Student: What are we starting from?

The target, a STAS domain-containing protein from Methylocystaceae: MDGSNICSGDALVLPEALDLREAAPLAARLLSCRGEQLRIDASNVKKIGVQCIQVIVSAYLTWERDGVTLSLVEPSREFREAFATVGLDISKFTEKEVTK

The starting minibinder: PSLEEKAEEIFAKYRGTDEHLALQAELSQALEEEFEEKGPEAVEKLSEDLNFLIKYYKKGMSFEEAEREVLKKIRKYLQ

Predicted structure:
């Protein structure tokens, strides 16, 4: 029960199923991490619904406005396919290798 | 309060703030409460139709346009 936690240092690991009912808990979890750099590990995801996709998109927009990095890491095939189905370019949400 | 009333209050609270995650969190909580009250079938269909943040991200839809679209869809499903 200390507050230093699940957001700093390690990736936030998403569960296998992110259906409608998981949207509120996921949003609450992400809000608790606001202001901190965050990596979201989507490697275990087998399915994700529209509301959970919107939670992730809204978090990305919020972190972007705050000037703090939020990125998807290791997205599963199913996660990538869900983003593509709704017309989102997932590469905007993953860590980018910038060649300067 | 009805889902419509909850959504109206949520959008009024966050108008002009760009607090997208906070808005989505409260809307997601309101949908969870609706799920508990009315069961999964009605809410799952509504949840698929409430894709406004994806549209906002993709199309540059304004906050006000997103608010109107969400409330219109909620009103349609509540009728």
């Amino acid at each position: 029960m200390d507050g230093s936690n699940i957001c700093s240092g390690d990736a936030l690991v998403l569960p296998e199923a992110l259906d409608l009912r998981e949207a509120a808990p996921l949003a609450a979890r992400l809000l608790s991490c606001r202001g901190e750099q965050l990596r979201i590990d989507a490697s275990n995801v087998k399915k994700i619904g529209v509301q959970c996709i919107q939670v992730i998109v809204s978090a990305y927009l919020t972190w972007e406005r705050d000037g703090v990095t939020l990125s998807l890491v290791e997205p599963s095939r199913e996660f990538r396919e869900a983003f593509a189905t709704v017309g989102l370019d997932i590469s905007k949400f993953t860590e980018k290798e910038v060649t300067k | 309060p009805s889902l419509e009333e909850k959504a109206e209050e949520i959008f009024a609270k966050y108008r002009g703030t760009d607090e997208h995650l906070a808005l989505q969190a409260e809307l997601s909580q309101a949908l969870e409460e609706e799920f508990e009250e009315k069961g999964p079938e009605a809410v799952e269909k509504l949840s698929e139709d409430l894709n406004f943040l994806i549209k906002y991200y993709k199309k540059g839809m304004s906050f006000e346009e997103a608010e109107r679209e969400v409330l219109k869809k909620i009103r349609k499903y509540l009728q």

How do they fit together?

Tutor: The binder's second helix lays Leu21 against target Ala27, Leu30, Leu31 and Ala59, and Phe35 against target Leu20 and Arg21. Its backbone around residues 47 to 54 hydrogen-bonds to target Gln51 and Gln54, while its fourth helix covers a hydrophobic patch around target Leu88. All structures and binding outcomes here are computed predictions, not measurements.

Student: Will A25L let the binder engage the target more strongly?

Tutor: No, about as strongly, by prediction. Binder Ala25 only grazes the target. Leucine rests against target Ala24, Ala27 and Ala28, but with no evident benefit.

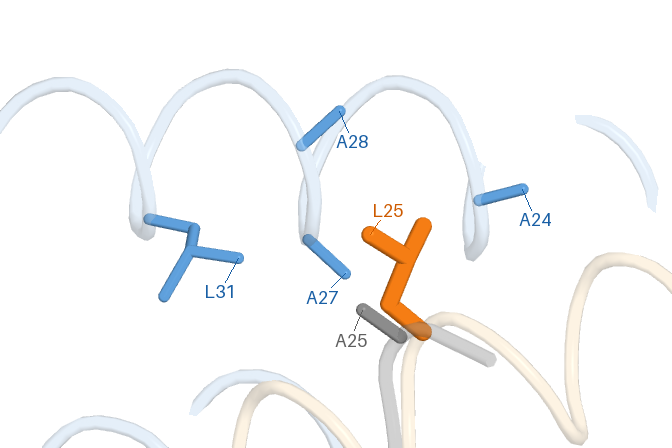
A25L near target Ala24, Ala27, Ala28 and Leu31, with the old side chain gray, the new orange and the target blue. Only one of the repeated predictions is pictured each time, with dashes for its possible hydrogen bonds; the description keeps to bonds found in a majority of the models.

Student: Does E36K improve binding?

Tutor: No, it's predicted to be roughly neutral. Either side chain only brushes target Arg21, which may be why reversing the charge matters little.

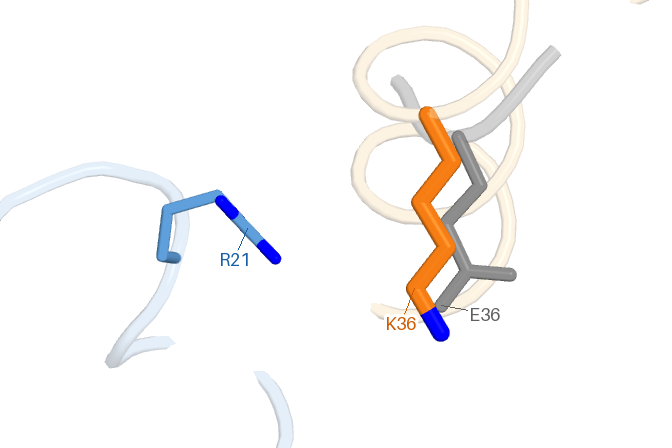
E36K beside target Arg21.

Student: Tell me what A25Q does to affinity.

Tutor: It leaves predicted affinity about unchanged. Glutamine reaches target Ala27 and Leu31, which alanine hardly meets, so this position seems to tolerate polar and nonpolar side chains.

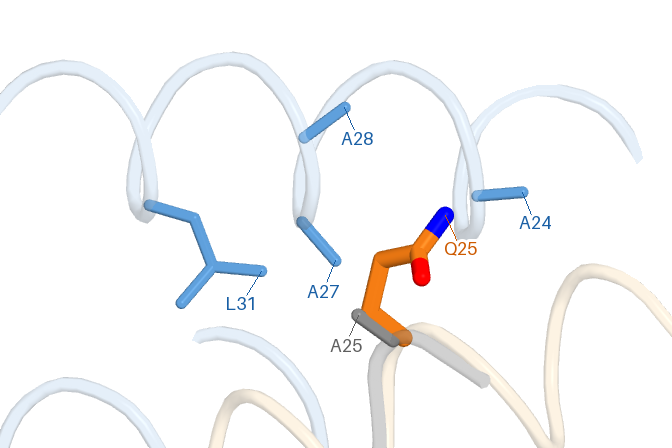
A25Q near target Ala27 and Leu31.

Student: How does E32I alter the interaction?

Tutor: The modelled interaction is diminished. Isoleucine lies against target Leu20 and Arg21 but cannot keep glutamate's salt bridge to that arginine. Binder Glu19 also loses its bridge to target Arg65. The new packing apparently doesn't compensate.

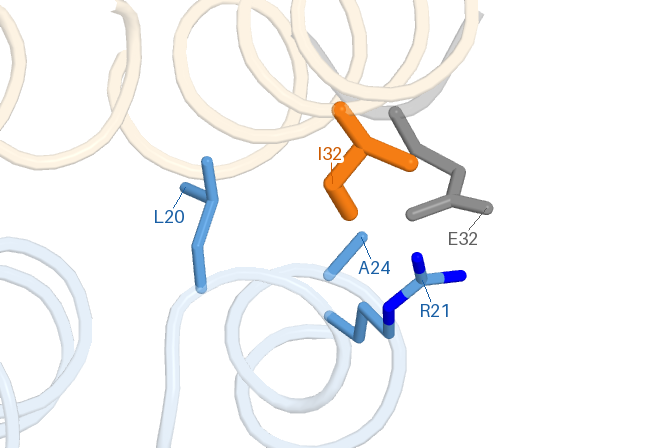
E32I near target Leu20 and Arg21.

Student: Will E19N/F35H/E36P/N51I give stronger engagement?

Tutor: No, far weaker in the prediction. The binder loses Glu19's salt bridges to target Arg34 and Arg65, Phe35's packing on target Leu20 and Arg21, and Leu21's backbone bond to target Thr62. Proline may also disrupt the second helix, but no single edit can be blamed.

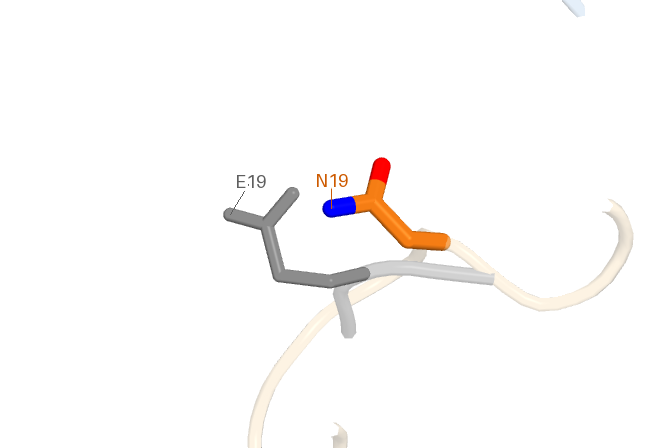
E19N, with the old binder laid onto the new pose and no target residue close enough to draw.

Student: Does E19Y help binding?

Tutor: No, the predicted effect is roughly neutral. Tyrosine gives up the salt bridges to target Arg34 and Arg65 and finds no stable partner, suggesting those bridges are dispensable.

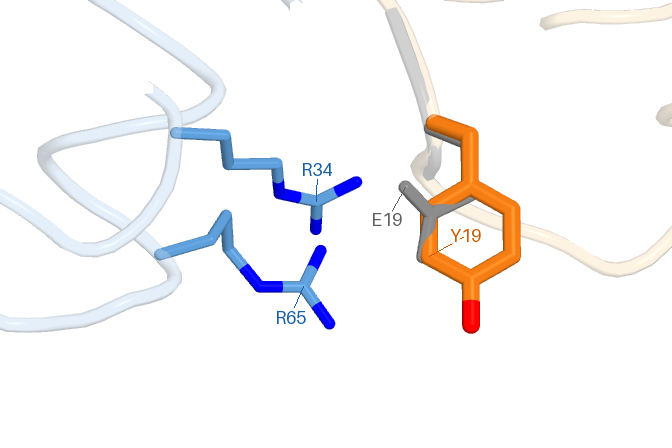
E19Y with target Arg34 and Arg65.

Student: What does S28A do to affinity?

Tutor: Predicted affinity stays about level. Alanine sits against target Ala23 and Ala24 just as serine does, so the hydroxyl seems unnecessary.

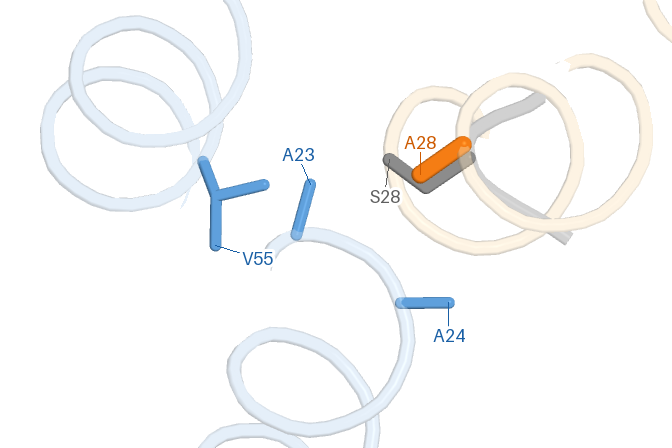
S28A near target Ala23, Ala24 and Val55.

Student: How does E36S change the interaction?

Tutor: It leaves the computed interaction essentially unaltered. Serine, like glutamate and lysine, merely skims target Arg21 from the interface's edge.

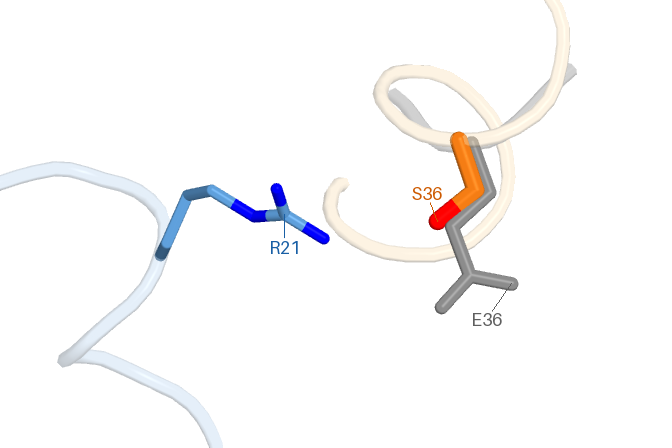
E36S beside target Arg21.

Student: Will D18G make the binder engage more strongly?

Tutor: Yes, more strongly, the prediction says. In a binder loop, Asp18 leans on target Arg65, whereas glycine makes a backbone hydrogen bond to it. Glycine's flexibility plausibly lets the loop settle into that geometry. This variant becomes the template for further edits.

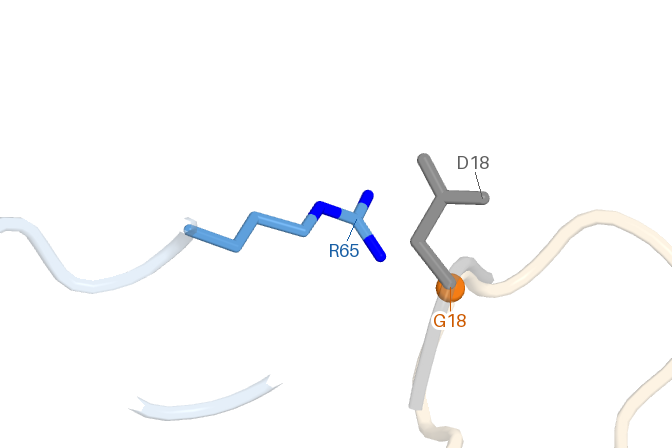
D18G beside target Arg65.

Student: Does L21Q improve binding?

Tutor: No, it makes predicted binding worse. Binder Leu21 fills a largely hydrophobic pocket. Glutamine stays there but loses target Ala27, Leu30 and Trp63, along with the backbone bond to target Thr62. Burying a polar amide is probably costly.

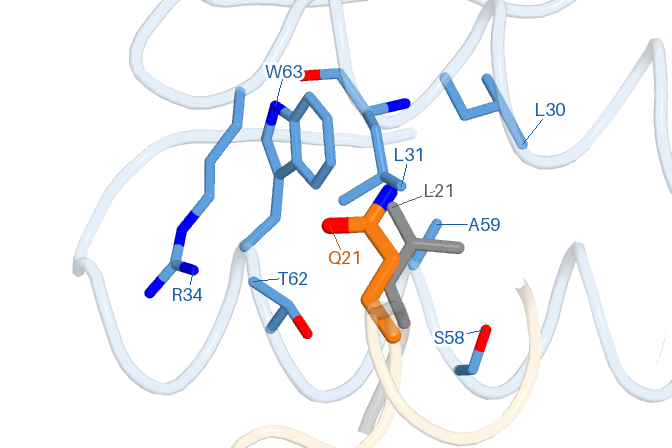
L21Q among target Leu30, Leu31, Ala59, Thr62 and Trp63.

Student: Tell me what Q29F/F35W/E36W/N51H does to affinity.

Tutor: It lowers predicted affinity. The tryptophans meet target Arg21, but binder position 35 leaves target Leu20, while positions 29 and 51 remain marginal. Binder Glu32's salt bridge and Ile54's backbone bond to target Gln54 also go. Crowding is possible, though the edits can't be separated.

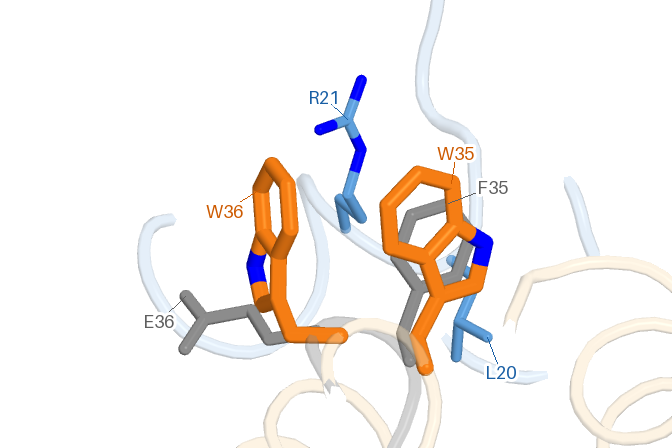
F35W and E36W near target Leu20 and Arg21.

Student: How does Y57K affect the interaction?

Tutor: It is diminished in the model. Binder Tyr57 spreads across target Val57, Tyr60, Leu61, Leu88 and Phe93, and lysine keeps only Leu61. A slender, charged chain is likely a poor cover for that broad, oily surface.

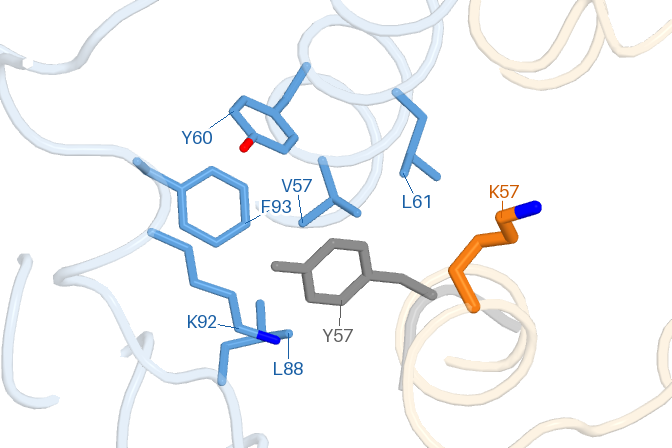
Y57K with target Val57, Tyr60, Leu61, Leu88 and Phe93.

Student: Will T17D/S28D/F35W/I54V strengthen engagement?

Tutor: No, weaker engagement is expected. Binder positions 17, 28 and 35 keep their partners, but valine no longer reaches target Ile53 as isoleucine does. That gap, or aspartate's charge against target Ala23 and Ala24, could contribute; neither is tested alone.

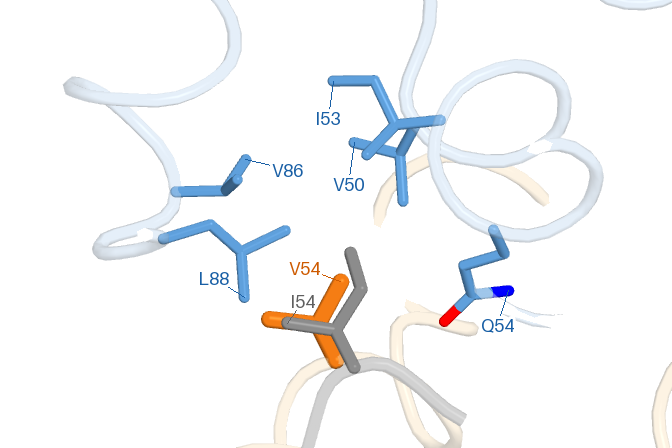
I54V near target Ile53, Gln54, Val86 and Leu88.

Student: Does T17S/Q24F/S47P/K58M improve binding?

Tutor: No, predicted binding is far worse. The binder loses hydrogen bonds from Thr17 to target Arg65, Gln24 to target Gln51 and Gln54, Ser47 to target Gln51, and Lys58 to the backbone of target Val86. Proline may distort the third helix too, but the cause can't be pinned on one edit.

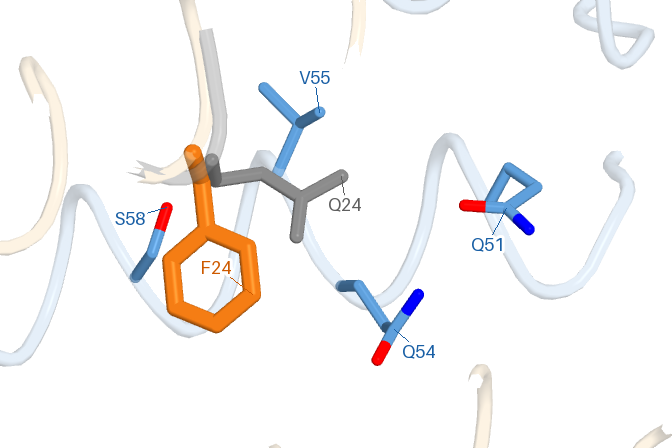
Q24F near target Gln51, Gln54, Val55 and Ser58.

Student: What does Q24M do to affinity?

Tutor: It raises predicted affinity. Methionine forfeits glutamine's hydrogen bonds to target Gln51 and Gln54, yet keeps the packing on target Gln54 and Val55 and adds Ser58. Binder Glu36 also gains a salt bridge to target Arg21. A flexible nonpolar chain seems to suit this spot, and the variant is now the template.

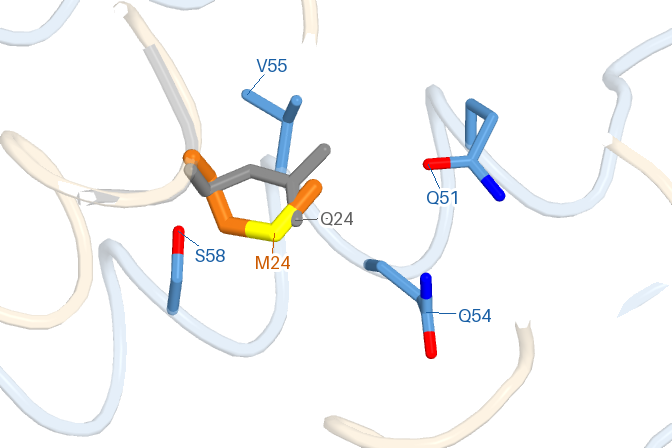
Q24M near target Gln51, Gln54, Val55 and Ser58.

Student: How does L53F alter the interaction?

Tutor: The predicted interaction is about the same. Phenylalanine retains leucine's contacts with target Gln54, Val57 and Ser58 and adds Leu61. Binder Tyr56 loses that same leucine, however, so the changes may cancel.

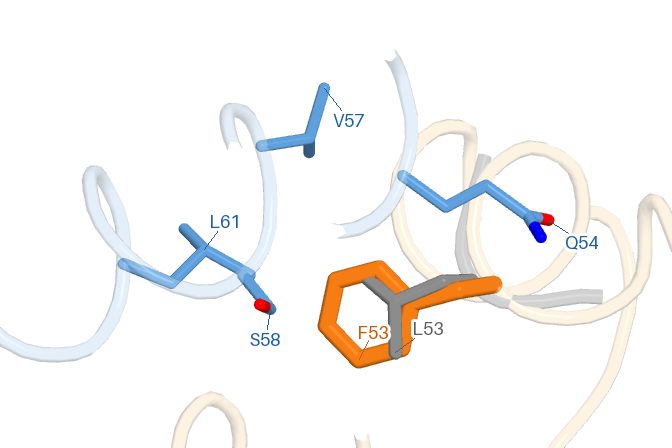
L53F near target Gln54, Val57, Ser58 and Leu61.

Student: Will M24N let the binder engage more strongly?

Tutor: No, far less strongly, as modelled. Asparagine keeps only target Ser58, and the backbone bonds from binder Ser47 and Leu50 to the target glutamines vanish. Since glutamine is also polar yet reaches target Val55, asparagine is probably too short.

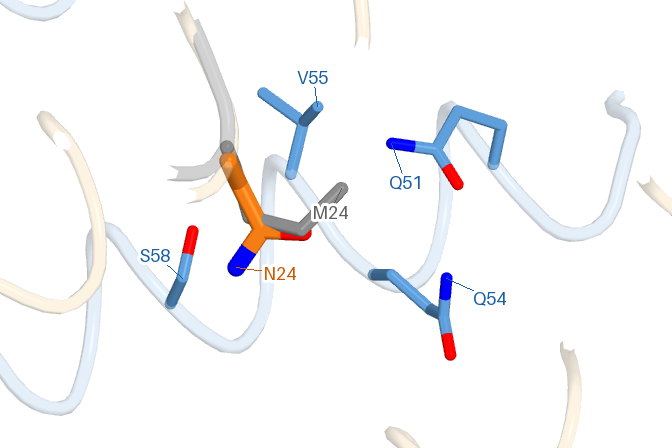
M24N near target Gln51, Gln54, Val55 and Ser58.

Student: Does A25V/P40F/N51D/L53I improve binding?

Tutor: Yes, it's predicted to. Binder Phe40 covers target Leu20 and Arg21, where proline has no lasting contact, and Val25 settles against target Ala27 and Leu31. Binder Asp51 stays peripheral, and Ile53 keeps leucine's partners. Extra hydrophobic packing may outweigh the lost salt bridges from binder Glu32 and Glu36 to target Arg21, though no edit earns the credit alone. The whole set joins the template.

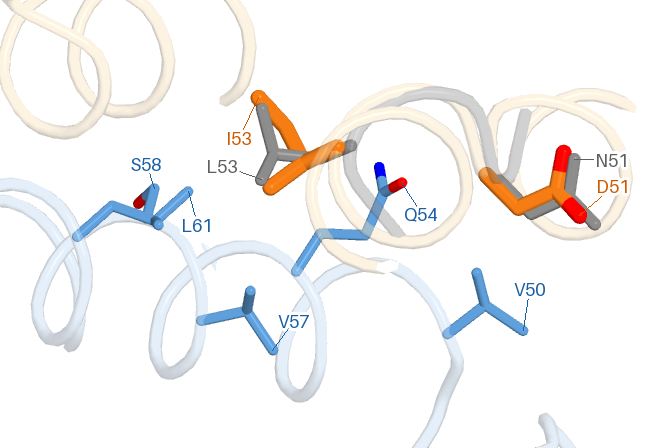
L53I and N51D near target Val50, Gln54, Val57, Ser58 and Leu61.

Student: Tell me what H20P does to affinity.

Tutor: It leaves computed affinity about unchanged. Proline touches target Ser58 as histidine does, and is probably tolerated because it sits at the start of a helix. Binder Glu19's bridge to target Arg34 goes without evident cost. The template keeps histidine.

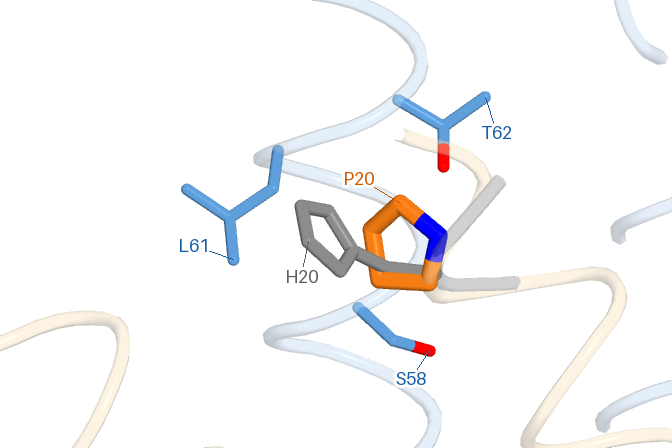
H20P near target Ser58, Leu61 and Thr62.

Student: Which design comes out best overall?

Tutor: The one carrying D18G/Q24M/A25V/P40F/N51D/L53I. It is predicted to bind far better than the start, with a confidently modelled interface.

Its sequence: PSLEEKAEEIFAKYRGTGEHLALMVELSQALEEEFEEKGFEAVEKLSEDLDFIIKYYKKGMSFEEAEREVLKKIRKYLQ

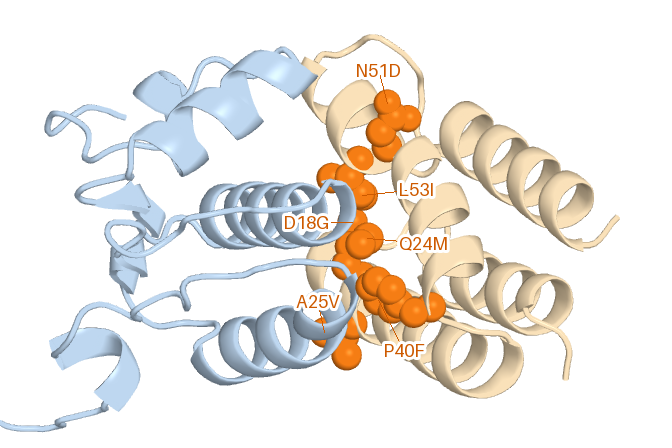
The final complex, with the target pale blue, the binder pale orange and side chains that differ from the start as orange spheres.

Student: So what does this target want from a binder?

Tutor: The predictions favor well-fitted hydrophobic side chains: leucine at binder position 21 in the pocket by target Leu30 and Trp63, methionine at 24 over target Val55, and tyrosine at 57 across target Leu61, Leu88 and Phe93. The best design also has Phe35 and Phe40 over target Leu20, and Ile54 against target Ile53, though their support comes only from combined edits.

They also favor glycine at binder position 18 beside target Arg65, and intact backbone bonds from binder residues 47 to 54 to target Gln51 and Gln54. Binder positions 19, 20, 25, 28, 36 and 53 tolerate the single edits tried. Salt bridges look secondary, although replacing binder Glu32 with isoleucine is unfavorable.

The predictions argue against polar or charged replacements at binder positions 21 and 57, a short polar chain at 24 and, more tentatively, proline at 36 or 47 within the helices.